# Side-chain changes in an antibody Fv against a peptidase inhibitor family I36 protein

The target is a peptidase inhibitor family I36 protein from Streptomyces luteireticuli.

Target sequence: MRVGFARLATCAGAVALLAGLSATSATATARVAPDSGDCRQGEFCLWDDADYQGRFGFFTSQVANLRQNGLNDNVSSVINKTDRSWCLYRDADFSGEYRVIRPGQWVPNLRNSTWGFNDMASSARPC

Starting Fv, with each chain numbered sequentially: VH: QVQLKQSDAELVKPGASVKISCKASGYTLTGQNVHWVKQKPEQGLDWIGYITLYWRIIKYNEKFKDKVTLTADKSSSTASMHLNSLTSEDSAVYFCKREEGNLEYWGQGTTLTVSS VL: DILMTQSHKFMSTSVGDRVSITCKASQDIFDLLAWYQQKPGRSPKVLIYSASNRYTGVPDRFTGSGSGTDFTLTISNVQSEDLTDYFCQQLLSLPQTFGVGTKLELK

The predicted pose of the binder on its target:
Amino acid sequence: MRVGFARLATCAGAVALLAGLSATSATATARVAPDSGDCRQGEFCLWDDADYQGRFGFFTSQVANLRQNGLNDNVSSVINKTDRSWCLYRDADFSGEYRVIRPGQWVPNLRNSTWGFNDMASSARPC
Amino acid sequence: QVQLKQSDAELVKPGASVKISCKASGYTLTGQNVHWVKQKPEQGLDWIGYITLYWRIIKYNEKFKDKVTLTADKSSSTASMHLNSLTSEDSAVYFCKREEGNLEYWGQGTTLTVSS
Amino acid sequence: DILMTQSHKFMSTSVGDRVSITCKASQDIFDLLAWYQQKPGRSPKVLIYSASNRYTGVPDRFTGSGSGTDFTLTISNVQSEDLTDYFCQQLLSLPQTFGVGTKLELK
Repeated sequence: MRVGFARLATCAGAVALLAGLSATSATATARVAPDSGDCRQGEFCLWDDADYQGRFGFFTSQVANLRQNGLNDNVSSVINKTDRSWCLYRDADFSGEYRVIRPGQWVPNLRNSTWGFNDMASSARPC
Repeated sequence: QVQLKQSDAELVKPGASVKISCKASGYTLTGQNVHWVKQKPEQGLDWIGYITLYWRIIKYNEKFKDKVTLTADKSSSTASMHLNSLTSEDSAVYFCKREEGNLEYWGQGTTLTVSS
Repeated sequence: DILMTQSHKFMSTSVGDRVSITCKASQDIFDLLAWYQQKPGRSPKVLIYSASNRYTGVPDRFTGSGSGTDFTLTISNVQSEDLTDYFCQQLLSLPQTFGVGTKLELK
């Protein structure tokens, strides 16, 4: 079962599965992915372990606080399958130091010196 | 060092098709995306599209969707661009590019001349 | 599609001068803009990423500035090897469009 964030028609968290169809700002929903290959076309995908392992979140719109998704300060790998660049921010509400993930880019390990951003992300949005 | 080697210059007749290849060699980044760019003489650059080597996600600039077909062979680390129904408007230098974060690696360019 | 406009196709300067090349986006692209240098017969070389960050190995006489829609590449103390072509590109969304380029020439 995929549990996603920011897809209004999908899981907006366990509680949001029951109610989350009307947010004016899309609410991202963390998912436990059955495998690391579940990032779909049009999604921005985050994992809490390197190499697309562990707790999985997918997003189609901004997420102001990854704590609500169980991913705050734990993100280690990223795939951007959207047509937009996305920014990963150190602080909630799109604040602080950030890294840009261009369309189609993927990051097997944010600890890599190119990124230097492992376990730091608290919010993300198309930028 | 990552190097992108593109196929040699081509001189072709109108109506023909051509395939331009882009092969990564040396120590390679995990870069799975190959972007293609067109440059006509004394004109700017046009972004054509990109292809991922592993997931075969292909995105085209709408301007080129009927002209260009992108393919990739993961085992040889080679991406290819096929141009069909060539006209003089297709005469240009074509570049491939791979990305890793803000790092960019560009091929040397392939000159295509379409001459009647 | 996001249109990138470089208003001057040609600019004349002298070695030692300071020159500024401009690029305007048709919509807010934040700071997601790259500047490229291209010498005749060569592939583009990245000078600046994210509007203001110099790429490794790029001399500090190259400075990028701006955000939103208006961007500038400034070359202080122009050198003879700088007399070539410069392009901007937006990296916000597909298609990742380019400016038409500005050729920097000897006055």

All structures and binding effects here were computed rather than measured, and they may be mistaken.

## Candidate 1

The thing to know about lysine in place of heavy-chain Tyr50, with phenylalanine in place of light-chain Leu92, is that the pair was predicted to weaken binding greatly. Tyr50 had rested on the target's Gly104, while Leu92 had packed against its Arg84 and Cys127 and hydrogen-bonded to Ser85, backbone to backbone. No reliable pose emerged, so neither change could be blamed alone.

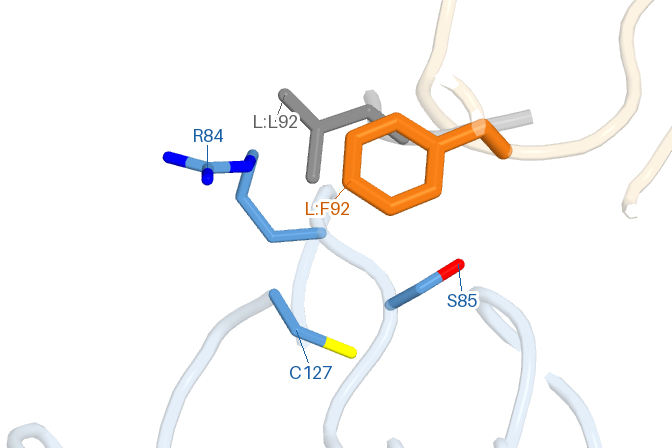
Phenylalanine (orange) in place of light-chain Leu92 (gray), with the target's Arg84, Ser85 and Cys127 in blue. In every panel, a dashed line is a polar contact in that particular model; the discussion ignores those that don't recur across predictions.

## Candidate 2

With leucine in place of heavy-chain Trp55 and tyrosine in place of light-chain Leu91, the Fv was predicted to bind about as tightly as the parent sequence. Leu55 still packed on the target's Trp106, and Tyr91 kept both the packing on its Arg102 and the backbone hydrogen bond to Ser85. Both sites seemed to tolerate another sizable, largely nonpolar side chain. The parent sequence was retained.

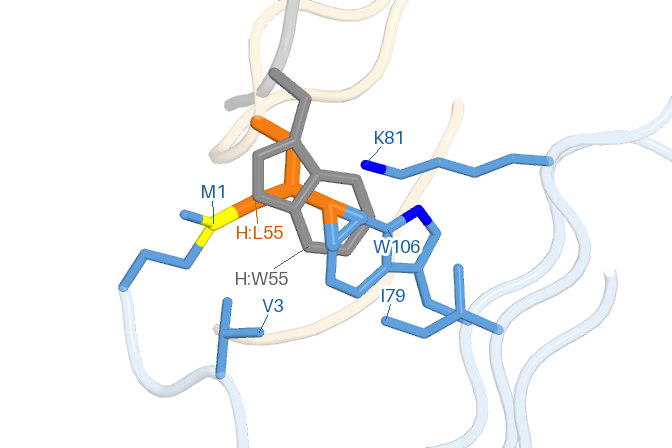
Leucine in place of heavy-chain Trp55, near the target's Ile79, Lys81 and Trp106.

## Candidate 3

Aspartate in place of heavy-chain Glu100, plus tyrosine in place of light-chain Phe30, likely made a much looser binder. Glu100 had only grazed the target's Gln105, Thr114 and Trp115, and Phe30 had packed on its Cys127. The candidate could not be placed confidently, and the old contacts did not explain why such conservative changes cost so much.

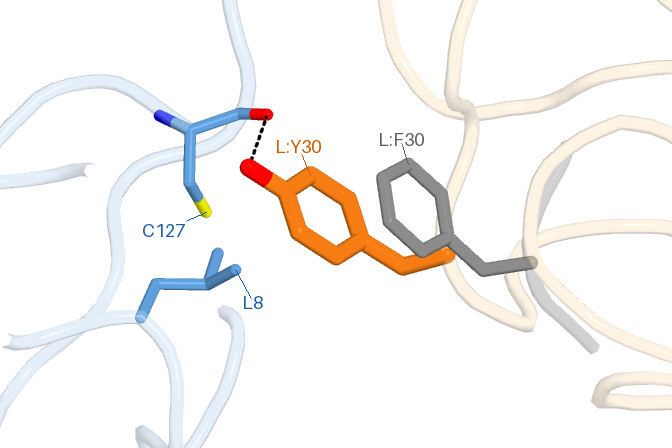
Tyrosine in place of light-chain Phe30, with the target's Leu8 and Cys127.

## Candidate 4

The predicted effect of glycine in place of light-chain Leu91 was severely detrimental. The leucine had lain against the target's Arg102, its backbone hydrogen-bonded to Ser85, whereas the glycine version found no dependable pose. Glycine offers no side chain to pack against an arginine and makes a loop more flexible, and either could have mattered.

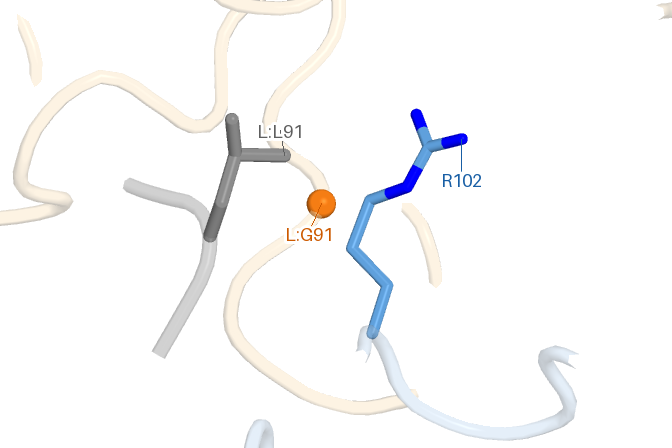
Glycine in place of light-chain Leu91, beside the target's Arg102.

## Candidate 5

Aspartate in place of heavy-chain Trp55 and glutamate in place of light-chain Leu94 made the Fv bind far worse in the model. Trp55 had packed on the target's Trp106, and Leu94 on its Asp83 and Pro103. No trustworthy pose resulted. Both changes put negative charge where nonpolar packing had been, and Glu94 may also have repelled the target's Asp83.

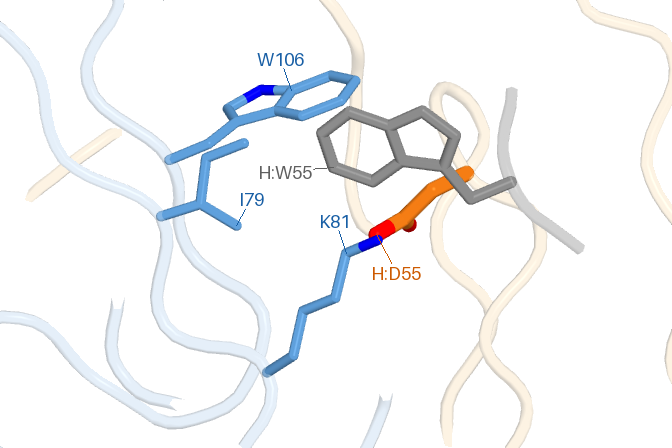
Aspartate in place of heavy-chain Trp55, laid onto the earlier pose, with the target's Ile79, Lys81 and Trp106.

## Candidate 6

Valine in place of light-chain Leu32 was predicted to strengthen the interaction. The leucine had packed on the target's Val100 and Cys127; the valine met Val100 and Arg102, and the pose shifted. Heavy-chain Ile57 and Lys59 gained packing on the target's Gln41 and Asp83, respectively, and light-chain Phe30 reached its Tyr98.

Several polar contacts disappeared, including the salt bridge from heavy-chain Glu104 to the target's Arg102. The shorter side chain may have allowed a better overall fit that outweighed them. This became the parent sequence.

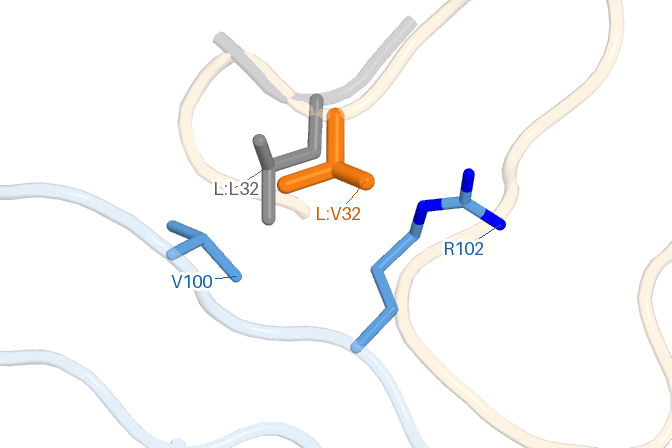
Valine in place of light-chain Leu32, with the old binder laid onto the new pose beside the target's Val100 and Arg102.

## Candidate 7

The variant with asparagine in place of light-chain Tyr49 and isoleucine in place of light-chain Leu94 was expected to bind much less tightly than the parent sequence. Framework position 49 lost its faint contact with the target's Thr114, and light-chain Phe30 left the target's Tyr98. Yet Ile94 kept the packing on the target's Pro103 and added packing and a backbone hydrogen bond with Asp83. These contacts did not account for so large a drop.

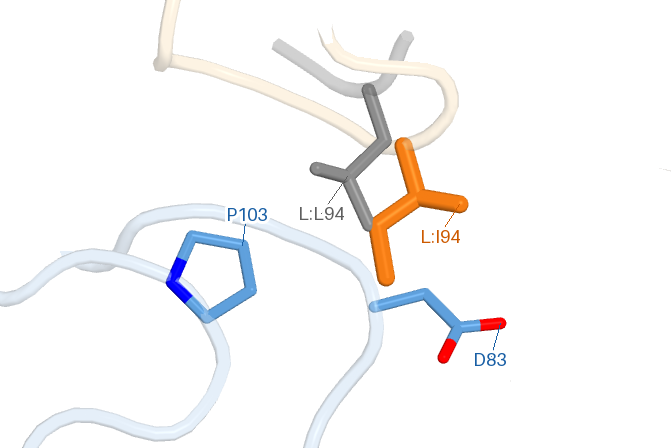
Isoleucine in place of light-chain Leu94, with the target's Asp83 and Pro103.

## Candidate 8

Tyrosine in place of heavy-chain Asn33, together with serine in place of heavy-chain Tyr54, likely loosened binding considerably. Asn33 had hydrogen-bonded to the backbone of the target's Gly104 and packed on Trp106, while Tyr54 had rested on the target's Ala33 and Pro34. The new pose was too uncertain to interpret. A bulky ring may have fitted poorly where the small amide had been, though the serine could also have contributed.

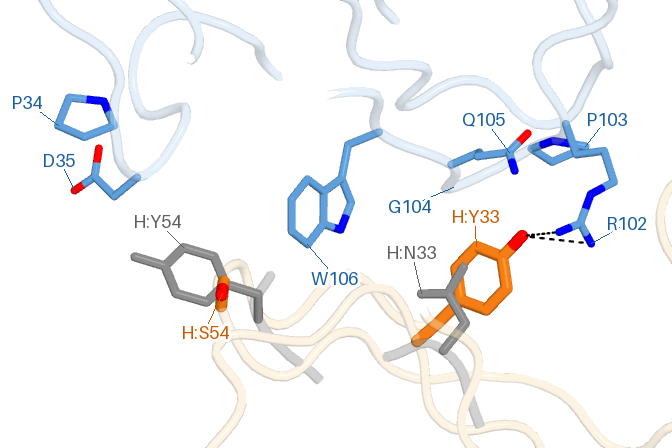
Tyrosine and serine in place of heavy-chain Asn33 and Tyr54, near the target's Pro34, Gly104 and Trp106.

## Candidate 9

The computed effect of asparagine in place of heavy-chain Thr52, leucine in place of heavy-chain Ile57 and isoleucine in place of light-chain Leu92 was favorable. Position 52 traded a light touch on the target's Gly104 for one on Trp106, and position 57 stayed against its Gln41 and Lys81. Ile92 kept the target's Cys127 and exchanged packing on Ser85 for further backbone hydrogen bonding to it.

The pose shifted too. Heavy-chain Trp55 reached the target's Tyr52, and heavy-chain Trp55 and Lys59 both formed hydrogen bonds with its Lys81, although some packing was lost elsewhere. No single change could take the credit, and all three entered the parent sequence.

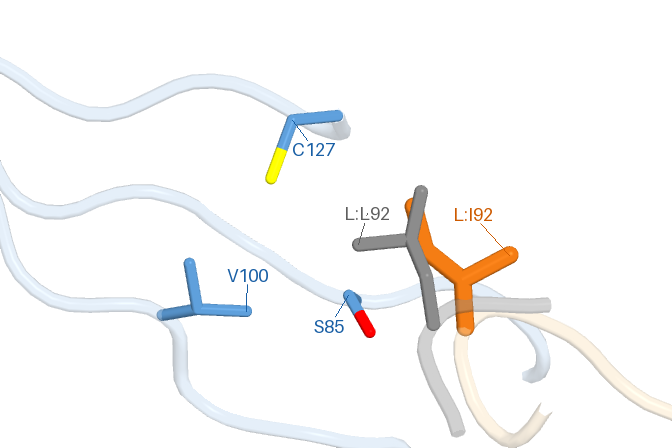
Isoleucine in place of light-chain Leu92, with the target's Ser85, Val100 and Cys127.

## Candidate 10

Arginine in place of heavy-chain Tyr54 made the Fv bind no differently, as modelled. The tyrosine no longer had a stable contact in this pose, and the arginine merely brushed the target's Tyr52 and Trp106, while heavy-chain Trp55 lost its packing on the target's Lys81. Position 54 now seemed peripheral, and the change was not kept.

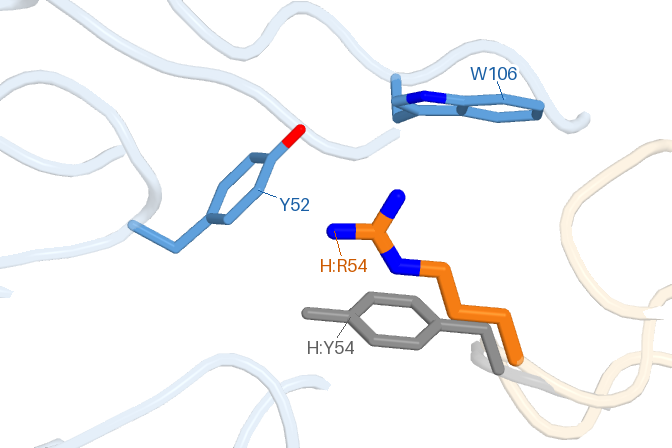
Arginine in place of heavy-chain Tyr54, near the target's Tyr52 and Trp106.

## Candidate 11

Leucine in place of heavy-chain Trp55, lysine in place of heavy-chain Glu100 and histidine in place of light-chain Asp31 left the predicted interaction essentially alone. Leu55 gave up packing on the target's Tyr52 and Lys81 but held Ile79, Trp106 and the backbone hydrogen bond to Lys81. Lys100 lay more fully against the target's Trp106 than the glutamate had, and position 31 stayed out of steady contact. Gains and losses may have cancelled, and the parent sequence stood.

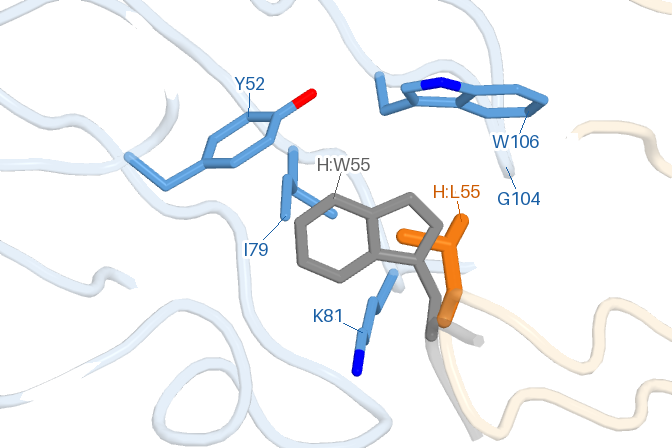
Leucine in place of heavy-chain Trp55, among the target's Tyr52, Ile79, Lys81 and Trp106.

## Candidate 12

With leucine in place of heavy-chain Asn52 and alanine in place of light-chain Leu91, predicted binding was less tight than in the parent sequence. Leu52 made fuller contact with the target's Trp106, but Ala91 only skimmed the Arg102 that leucine had packed against. Heavy-chain Lys59 also lost its hydrogen bond to the target's Lys81. Alongside the glycine and tyrosine results, this suggested that position 91 needed bulk.

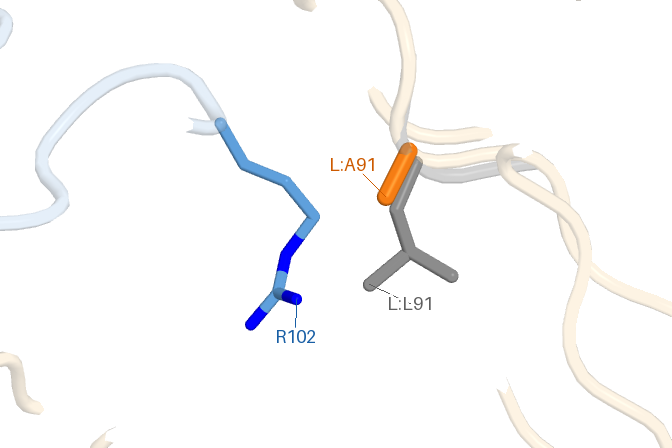
Alanine in place of light-chain Leu91, beside the target's Arg102.

## Candidate 13

Threonine in place of heavy-chain Ile58 and tyrosine in place of heavy-chain Asn102 likely made a looser binder. Position 58 remained marginal at the target's Gln41, while Tyr102 packed on its Thr114 instead of grazing Arg102. The pose moved, pulling heavy-chain Trp55 off the target's Tyr52 and breaking the hydrogen bonds from heavy-chain Trp55 and Lys59 to its Lys81. Those losses plausibly outweighed the new packing.

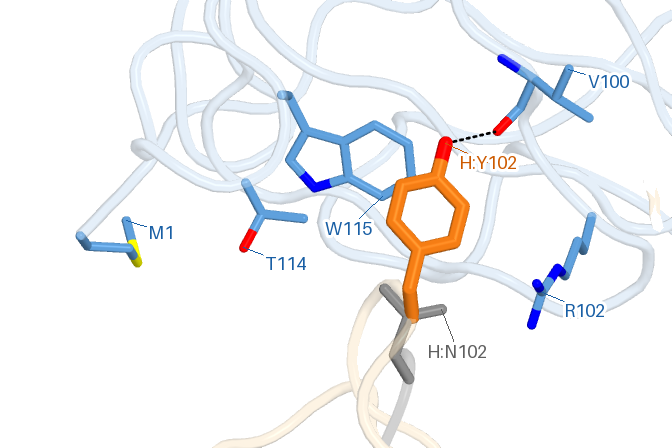
Tyrosine in place of heavy-chain Asn102, near the target's Arg102, Thr114 and Trp115.

## Candidate 14

The modelled effect of leucine in place of both heavy-chain Ile58 and light-chain Phe30 was favorable. Where the isoleucine had hardly reached the target's Gln41, Leu58 hydrogen-bonded to it through the backbone. Leu30 kept the packing on the target's Cys127 but lost Tyr98. Moving the branch point away from the main chain may have helped position 58 settle, although the changes were not separated. Both joined the parent sequence.

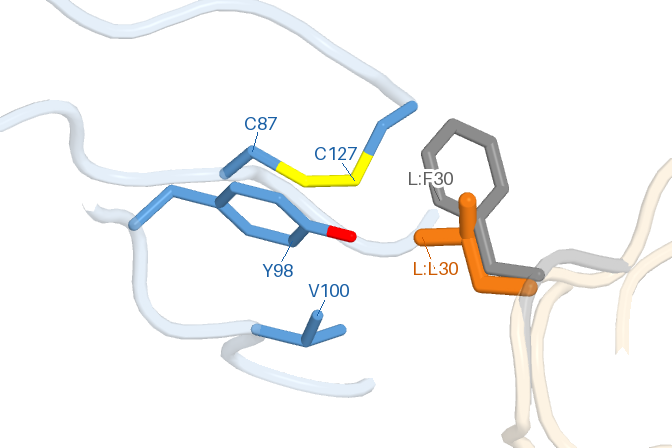
Leucine in place of light-chain Phe30, with the target's Tyr98, Val100 and Cys127.

## Candidate 15

Tryptophan in place of heavy-chain Tyr50, arginine in place of heavy-chain Glu100 and arginine in place of light-chain Ser93 made predicted binding worse. Trp50 extended the packing on the target's Gly104 to Pro103, and position 100 stayed on its Trp106. Arg93 hydrogen-bonded to the backbone of the target's Cys127 but put a positive charge beside Arg84, which serine had touched without repulsion. Heavy-chain Leu58 and Lys59 also lost their hydrogen bonds to the target's Gln41 and Lys81. Either the repulsion or those losses could have been responsible.

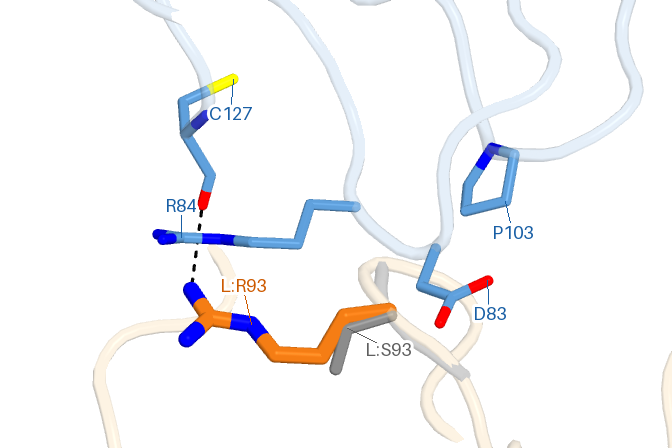
Arginine in place of light-chain Ser93, with the target's Asp83, Arg84, Pro103 and Cys127.

## The resulting Fv

Candidate 14 was the best overall, with a confidently modelled interface and far better predicted binding than the start. It carried heavy-chain Asn52, Leu57 and Leu58 and light-chain Leu30, Val32 and Ile92.

Final sequence: VH: QVQLKQSDAELVKPGASVKISCKASGYTLTGQNVHWVKQKPEQGLDWIGYINLYWRLLKYNEKFKDKVTLTADKSSSTASMHLNSLTSEDSAVYFCKREEGNLEYWGQGTTLTVSS VL: DILMTQSHKFMSTSVGDRVSITCKASQDILDVLAWYQQKPGRSPKVLIYSASNRYTGVPDRFTGSGSGTDFTLTISNVQSEDLTDYFCQQLISLPQTFGVGTKLELK

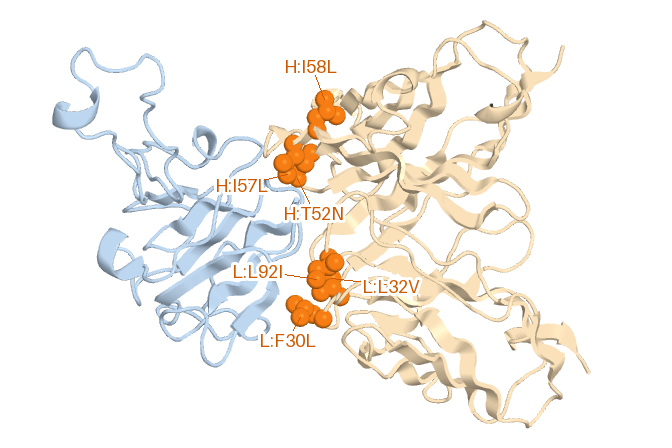
The final complex, with the target pale blue, the binder pale orange and the changed side chains as orange spheres.

## What this target wants

On the heavy chain, the predictions favored a large nonpolar residue at 55, tryptophan or leucine, against the target's Ile79 and Trp106. The better designs kept Asn33 and Tyr50 at the target's Gly104, and salt bridges from Glu99 and Lys59 to its Arg102 and Asp83 featured in the final model. Leucines at 57 and 58 went with hydrogen bonding from that stretch to the target's Gln41 and Lys81.

On the light chain, they favored valine at 32 and a substantial side chain at 91, both against the target's Arg102. Aliphatic residues at 30 and 92 covered its Cys127, and Leu94 sat on Pro103, with the backbone at 92 and 94 bonded to the target's Ser85 and Asp83.

The clearest thing to avoid was glycine at light-chain 91. Alanine there, acids at heavy-chain 55 or light-chain 94, aromatic rings at heavy-chain 33 or light-chain 92, and arginine at light-chain 93 were also disfavored, but only in combination with other changes.